The target is phosphoribosylformylglycinamidine synthase subunit PurS, from Verrucomicrobiota.

Target sequence: MKFHVVVRPKAAVLDPQGAAVQEAMQHLGMPEVRSVRIGKYLEIEVEGDEAEFEPRLHQLCRDLLSNPVIEDYELRNAEAQGA

Starting nanobody, numbered sequentially along the chain: QVQLVESGGGLVQPGGSLRLSCAASGFLSDDYIHSWVRQAPGEGFEWVSSIYRRDYRYDGDSAKGRFTTSRDDAKNTLYLQMSNLQPEDTGVYYCATLDVRSILNQFTSWGQGTQVTVSS

All structures and binding outcomes here are computed, not measured.

## Trial 1

What do four binder mutations, serine 50 to proline, tyrosine 58 to asparagine, asparagine 105 to lysine and phenylalanine 107 to leucine, do to the strength of the complex?

Result: They are predicted to weaken it. Neither the variant nor its parent, the starting design, docks convincingly, so contacts cannot explain the decline.

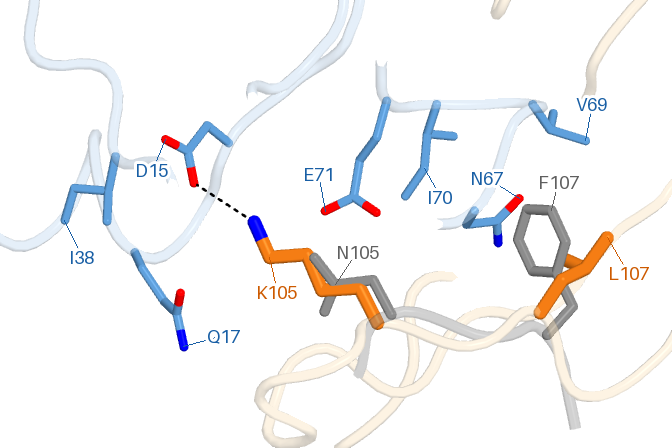
Asparagine 105 to lysine and phenylalanine 107 to leucine near target Asn67, Val69, Ile70 and Glu71, with old side chains gray, new ones orange and target residues blue. These views use one predicted model apiece and draw its polar contacts as dashes; a bond that most other predictions lack is treated as absent in the text.

## Trial 2

Before tyrosine 58 to leucine and phenylalanine 107 to leucine go on an order sheet, do they hurt binding?

Result: Yes, predicted binding suffers. Two aromatic rings give way to smaller hydrophobic groups, but the pose remains too uncertain to show which loss matters.

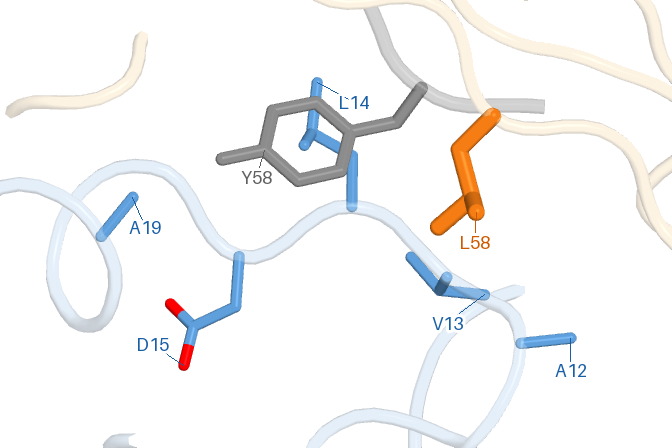
Tyrosine 58 to leucine near target Ala12, Val13 and Leu14.

## Trial 3

Briefly: leucine 98 to tyrosine and binding?

Result: No notable effect is predicted. The larger side chain in the binder's CDR3 loop does not settle the pose, and the parent stays.

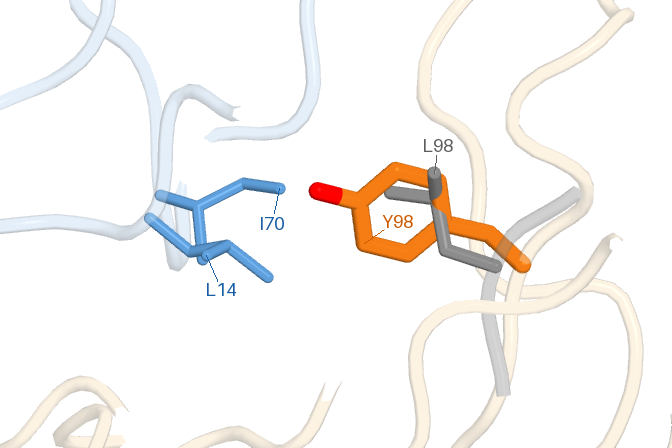
Leucine 98 to tyrosine near target Leu14 and Ile70.

## Trial 4

Suppose someone swaps asparagine 105 to isoleucine and phenylalanine 107 to aspartate. Is that an upgrade?

Result: No, a predicted downgrade. One CDR3 position loses a polar amide and the other trades a ring for a negative charge, with no dependable contacts to tell their effects apart.

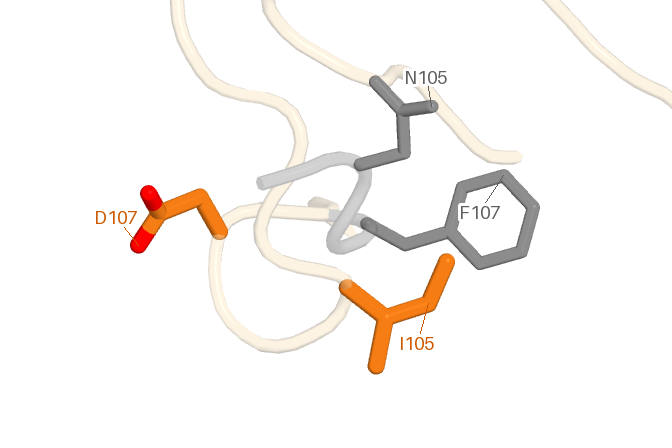
Asparagine 105 to isoleucine and phenylalanine 107 to aspartate, with the old binder overlaid on the new pose and no target residue close enough to draw.

## Trial 5

Do tyrosine 52 to arginine, tyrosine 56 to lysine, leucine 98 to valine and leucine 104 to arginine improve binding, or are they a liability?

Result: Together they are a predicted liability. They add three positive charges across CDR2 and CDR3, though without a reliable pose the cause is unclear.

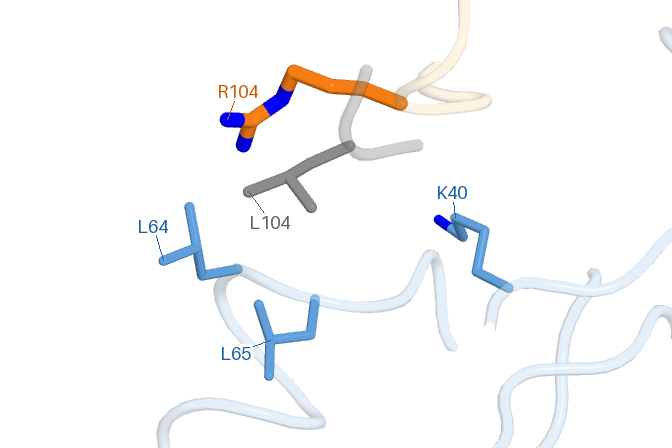
Leucine 104 to arginine near target Lys40, Leu64 and Leu65.

## Trial 6

Do tyrosine 52 to valine and phenylalanine 107 to histidine weaken the interaction?

Result: Yes, the modelled interaction weakens. Both reduce the binder's hydrophobic surface, but its placement is still too doubtful to confirm that as the reason.

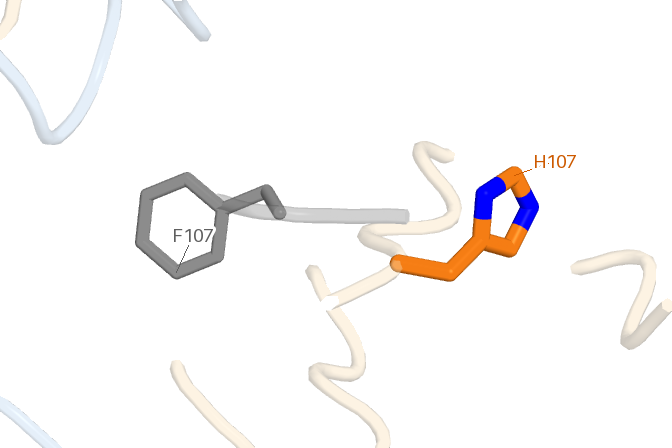
Phenylalanine 107 to histidine, with the old binder overlaid on the new pose and no target residue within drawing range.

## Trial 7

What do isoleucine 33 to leucine, valine 100 to glutamate, asparagine 105 to serine and glutamine 106 to tyrosine do to the strength of the complex?

Result: They are predicted to weaken it. These CDR1 and CDR3 mutations yield no trustworthy contacts, and none can be blamed alone.

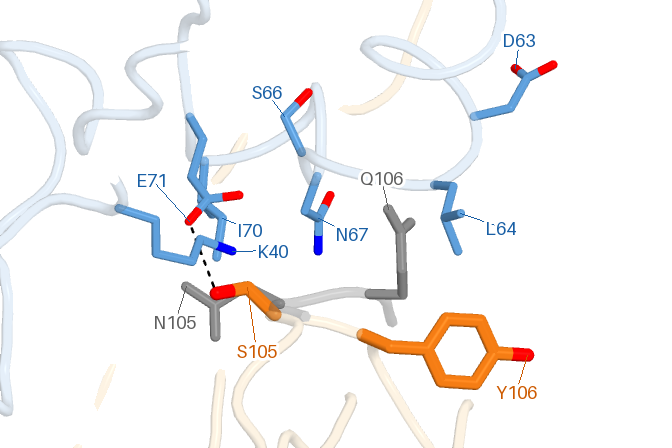
Asparagine 105 to serine and glutamine 106 to tyrosine near target Leu64, Asn67 and Glu71.

## Trial 8

Before anyone orders aspartate 31 to tyrosine, isoleucine 33 to leucine, glutamine 106 to tyrosine and phenylalanine 107 to tyrosine, do they hurt binding?

Result: Yes, computed binding suffers. Tyrosines can both pack and hydrogen bond, yet three new ones leave the pose unresolved.

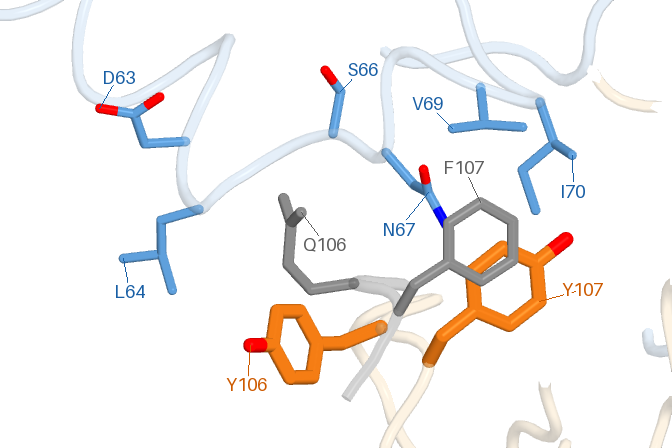
Phenylalanine 107 to tyrosine and glutamine 106 to tyrosine near target Leu64, Asn67, Val69 and Ile70.

## Trial 9

Briefly: leucine 104 to tyrosine and binding?

Result: Essentially no predicted effect. With neither version reliably docked, this says little about what the position prefers. The starting design remains the parent.

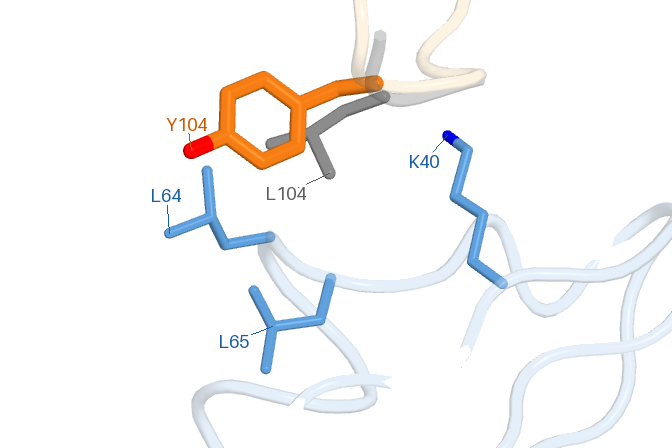
Leucine 104 to tyrosine near target Lys40, Leu64 and Leu65.

## Trial 10

Suppose someone swaps serine 50 to glutamine, tyrosine 56 to lysine, leucine 98 to glutamine and glutamine 106 to leucine. Is that an upgrade?

Result: Yes, a predicted upgrade, and a credible pose emerges. In the binder's CDR2, Gln50 lies against target Leu14 and hydrogen bonds to its backbone, a reach that the shorter serine may lack. In CDR3, Leu106 meets target Leu64, a natural hydrophobic pairing.

Binder Gln98 only grazes target Ile70, and Lys56 finds no lasting partner. The contacts point to positions 50 and 106, but neither is tested alone. All four mutations pass into the new parent.

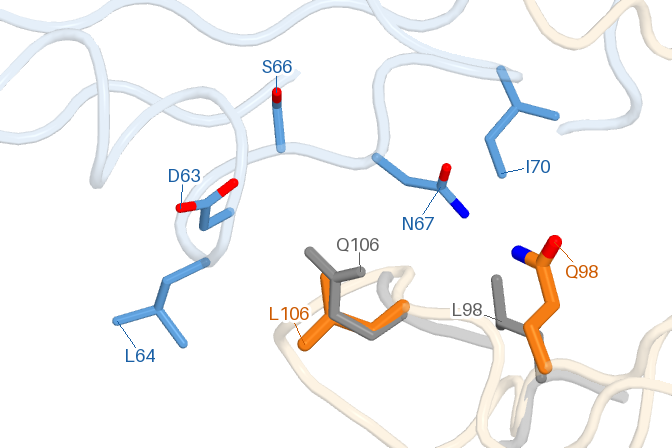
Glutamine 106 to leucine and leucine 98 to glutamine near target Leu64, Asn67 and Ile70.

## Trial 11

Does lysine 56 to threonine improve binding, or is it a liability?

Result: It greatly improves predicted binding. Neither residue keeps a stable contact with the target, so contacts do not explain the gain. Removing a long, charged side chain may help CDR2 settle, but that is conjecture. Thr56 is carried forward.

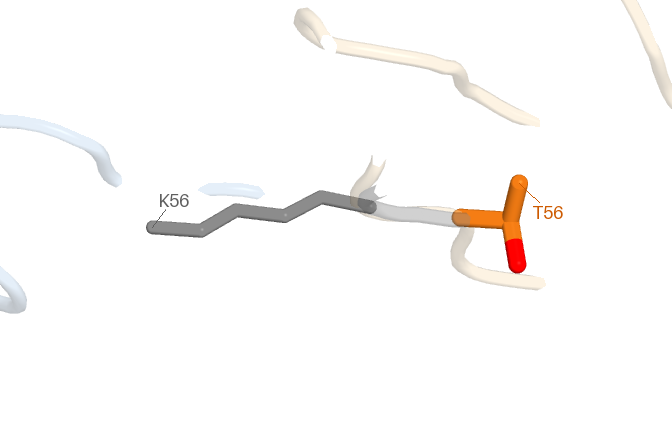
Lysine 56 to threonine, with the old binder overlaid on the new pose and no target residue near enough to show.

## Trial 12

Do tyrosine 52 to phenylalanine, arginine 57 to tyrosine, isoleucine 103 to valine and asparagine 105 to leucine weaken the interaction?

Result: Yes, the predicted interaction weakens sharply, and the pose becomes unreliable. In the parent, binder Tyr52 rests on target Pro16, Arg57 on target Leu14, and Ile103 brushes target Lys40. Binder Asn105 packs against and hydrogen bonds to target Glu71, while its backbone bonds to target Asn67.

Leucine's side chain cannot hydrogen bond, making position 105 a plausible, though unisolated, cause. The parent is kept.

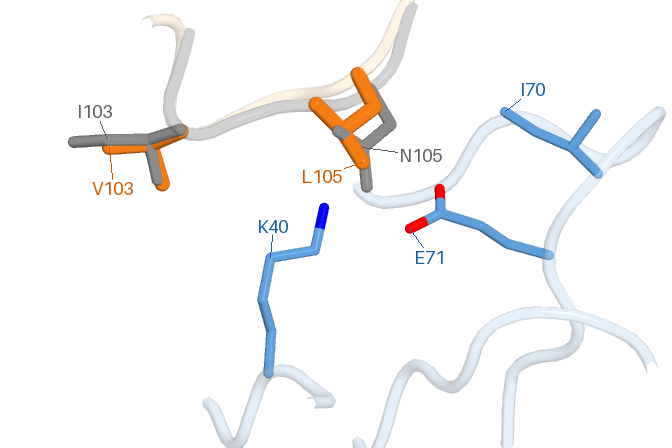
Asparagine 105 to leucine and isoleucine 103 to valine near target Lys40, Ile70 and Glu71.

## Trial 13

What do tyrosine 58 to serine and valine 100 to threonine do to the strength of the complex?

Result: They are predicted to strengthen it. Binder Tyr58 only skims target Ala12, whereas Ser58 hydrogen bonds to that residue's backbone and nestles against target Leu14. Binder Thr56 also takes over from Arg57 in packing against Leu14. Position 100 touches target Pro16 and Gln17 lightly either way.

A smaller residue at 58 may let CDR2 fit this target loop more closely, although the two mutations are not separated. Both join the parent.

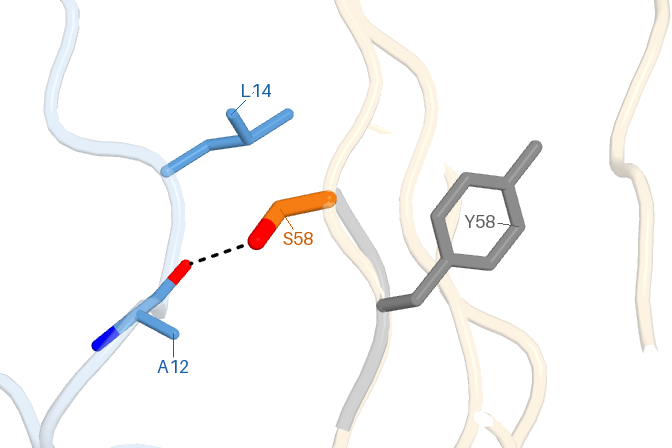
Tyrosine 58 to serine near target Ala12 and Leu14, with the old binder overlaid on the new pose.

## Trial 14

Before glutamine 50 to isoleucine, arginine 57 to phenylalanine, serine 58 to isoleucine and leucine 106 to isoleucine are ordered, do they hurt binding?

Result: Yes, predicted binding suffers badly, and no dependable pose remains. Isoleucines cannot make the side-chain hydrogen bonds that binder Gln50 and Ser58 form with the target backbone at Leu14 and Ala12. Branching near the backbone may also spoil the fit of position 106 against target Leu64. Binder Arg57 has only a faint contact with Leu14 to lose. The parent stays.

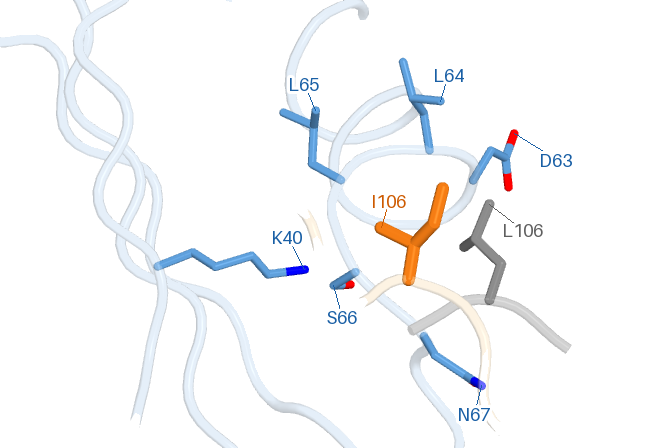
Leucine 106 to isoleucine near target Asp63, Leu64 and Asn67.

## Trial 15

Briefly: isoleucine 103 to leucine, leucine 104 to lysine, asparagine 105 to alanine and phenylalanine 107 to leucine, and binding?

Result: They severely impair predicted binding, leaving the pose uncertain. In the parent, binder Ile103 bonds through its backbone to target Lys40, Leu104 leans on target Leu64, Asn105 holds target Asn67 and Glu71, and Phe107 covers target Asn67, Val69 and Ile70.

The set puts a charge at a hydrophobic contact, removes a hydrogen-bonding amide and discards a broad ring. Any of these could contribute.

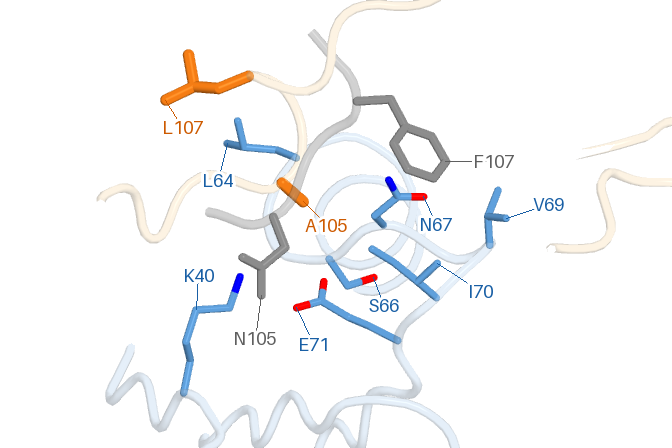
Asparagine 105 to alanine and phenylalanine 107 to leucine near target Asn67, Val69, Ile70 and Glu71.

## Trial 16

Suppose someone swaps only isoleucine 103 to leucine. Is that an upgrade?

Result: No, more of a wash in the prediction. The hydrogen bond to target Lys40 comes from the binder's backbone and survives the swap. This suggests that the previous loss comes mainly from the other three mutations. The parent keeps Ile103.

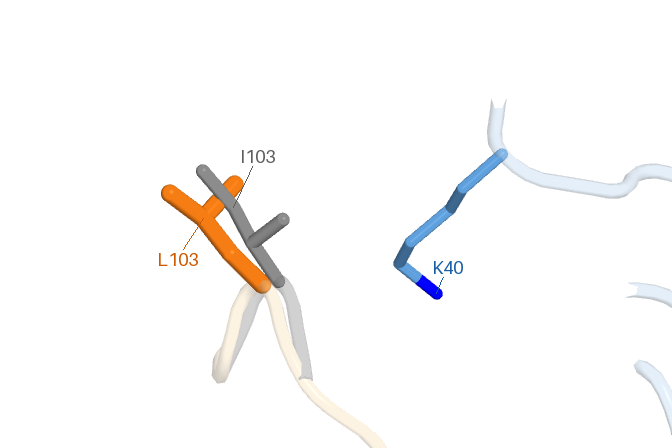
Isoleucine 103 to leucine beside target Lys40.

## Trial 17

Does serine 58 to alanine improve binding, or is it a liability?

Result: Neither; it is predicted to be about neutral. Binder Ala58 loses the hydrogen bond to target Ala12 but still sits against target Leu14. Small size therefore seems to matter more here than the hydroxyl. Ser58 stays in the parent.

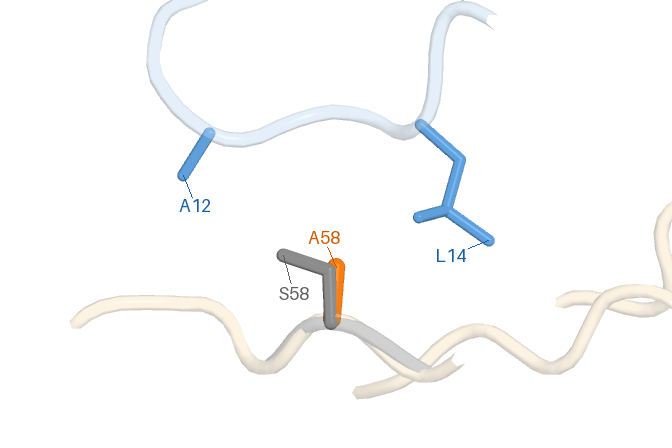
Serine 58 to alanine beside target Ala12 and Leu14.

## Trial 18

Do arginine 57 to methionine, serine 58 to threonine, isoleucine 103 to valine and leucine 106 to glycine weaken the interaction?

Result: Yes, the modelled interaction weakens greatly, despite some new contacts. Binder Met57 packs against target Ala12 and Leu14, and Val103 adds packing to its backbone bond with target Lys40.

However, binder Gly106 has no side chain to cover target Leu64 and merely brushes Asn67. Binder Thr58 holds no persistent contact, and Ile33 and Thr56 both lose their packing on target Leu14. Poorer coverage of the two target leucines probably outweighs the gains. The parent is unchanged.

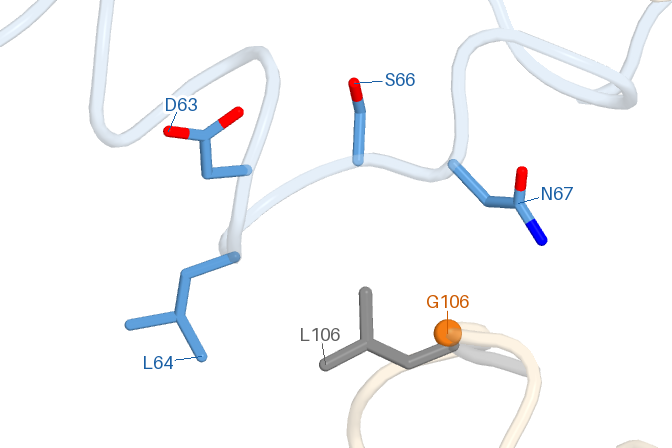
Leucine 106 to glycine near target Asp63, Leu64 and Asn67.

## Trial 19

What does leucine 104 to arginine do to the strength of the complex?

Result: It is predicted to weaken it. Binder Leu104 packs against target Leu64, whereas Arg104 only grazes Leu64 and Lys40. Binder Leu106 also shifts from Leu64 to target Asn67. A positive charge seems poorly suited to a hydrophobic patch beside a lysine, and the parent keeps Leu104.

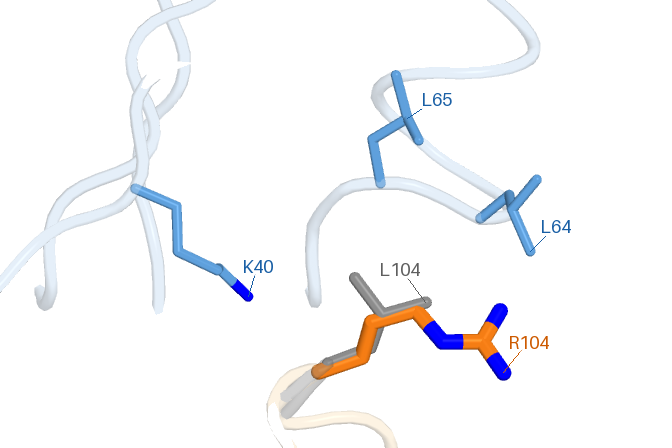
Leucine 104 to arginine near target Lys40, Leu64 and Leu65.

## What the predictions favor

The best design comes from trial 13 and carries Gln50, Thr56, Ser58, Gln98, Thr100 and Leu106. Its predicted binding is far better than the starting design's, though its modelled interface is only moderately certain.

Final sequence: QVQLVESGGGLVQPGGSLRLSCAASGFLSDDYIHSWVRQAPGEGFEWVSQIYRRDTRSDGDSAKGRFTTSRDDAKNTLYLQMSNLQPEDTGVYYCATQDTRSILNLFTSWGQGTQVTVSS

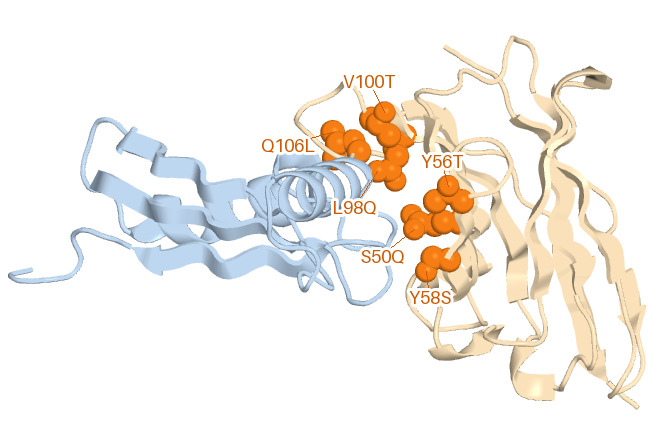
The whole final complex, with the target pale blue, the binder pale orange and side chains that differ from the start as orange spheres.

Around target Ala12, Leu14 and Pro16, the predictions favor a close fit from CDR1 and CDR2. Binder Ile33 and Tyr52 supply hydrophobic packing, Gln50 reaches the target backbone, position 56 does much better with threonine than lysine, and position 58 suits a small serine or alanine.

On the CDR3 side, they favor leucines at binder positions 104 and 106 against target Leu64, a polar Asn105 for target Glu71, and the ring of Phe107 over target Val69 and Ile70. Position 103 bonds through its backbone and accepts isoleucine or leucine. The binder's framework adds hydrophobic support, with Val37 on target Val69 and Trp47 spanning target Ala12, Val13, Val69 and Ile70.

The clearest things to avoid are lysine at binder position 56 and arginine at 104. Replacing Asn105 or Phe107, stripping the side chain from 106, or putting a branched residue at 58 also accompanies weaker predicted binding, though each is tested only alongside other mutations.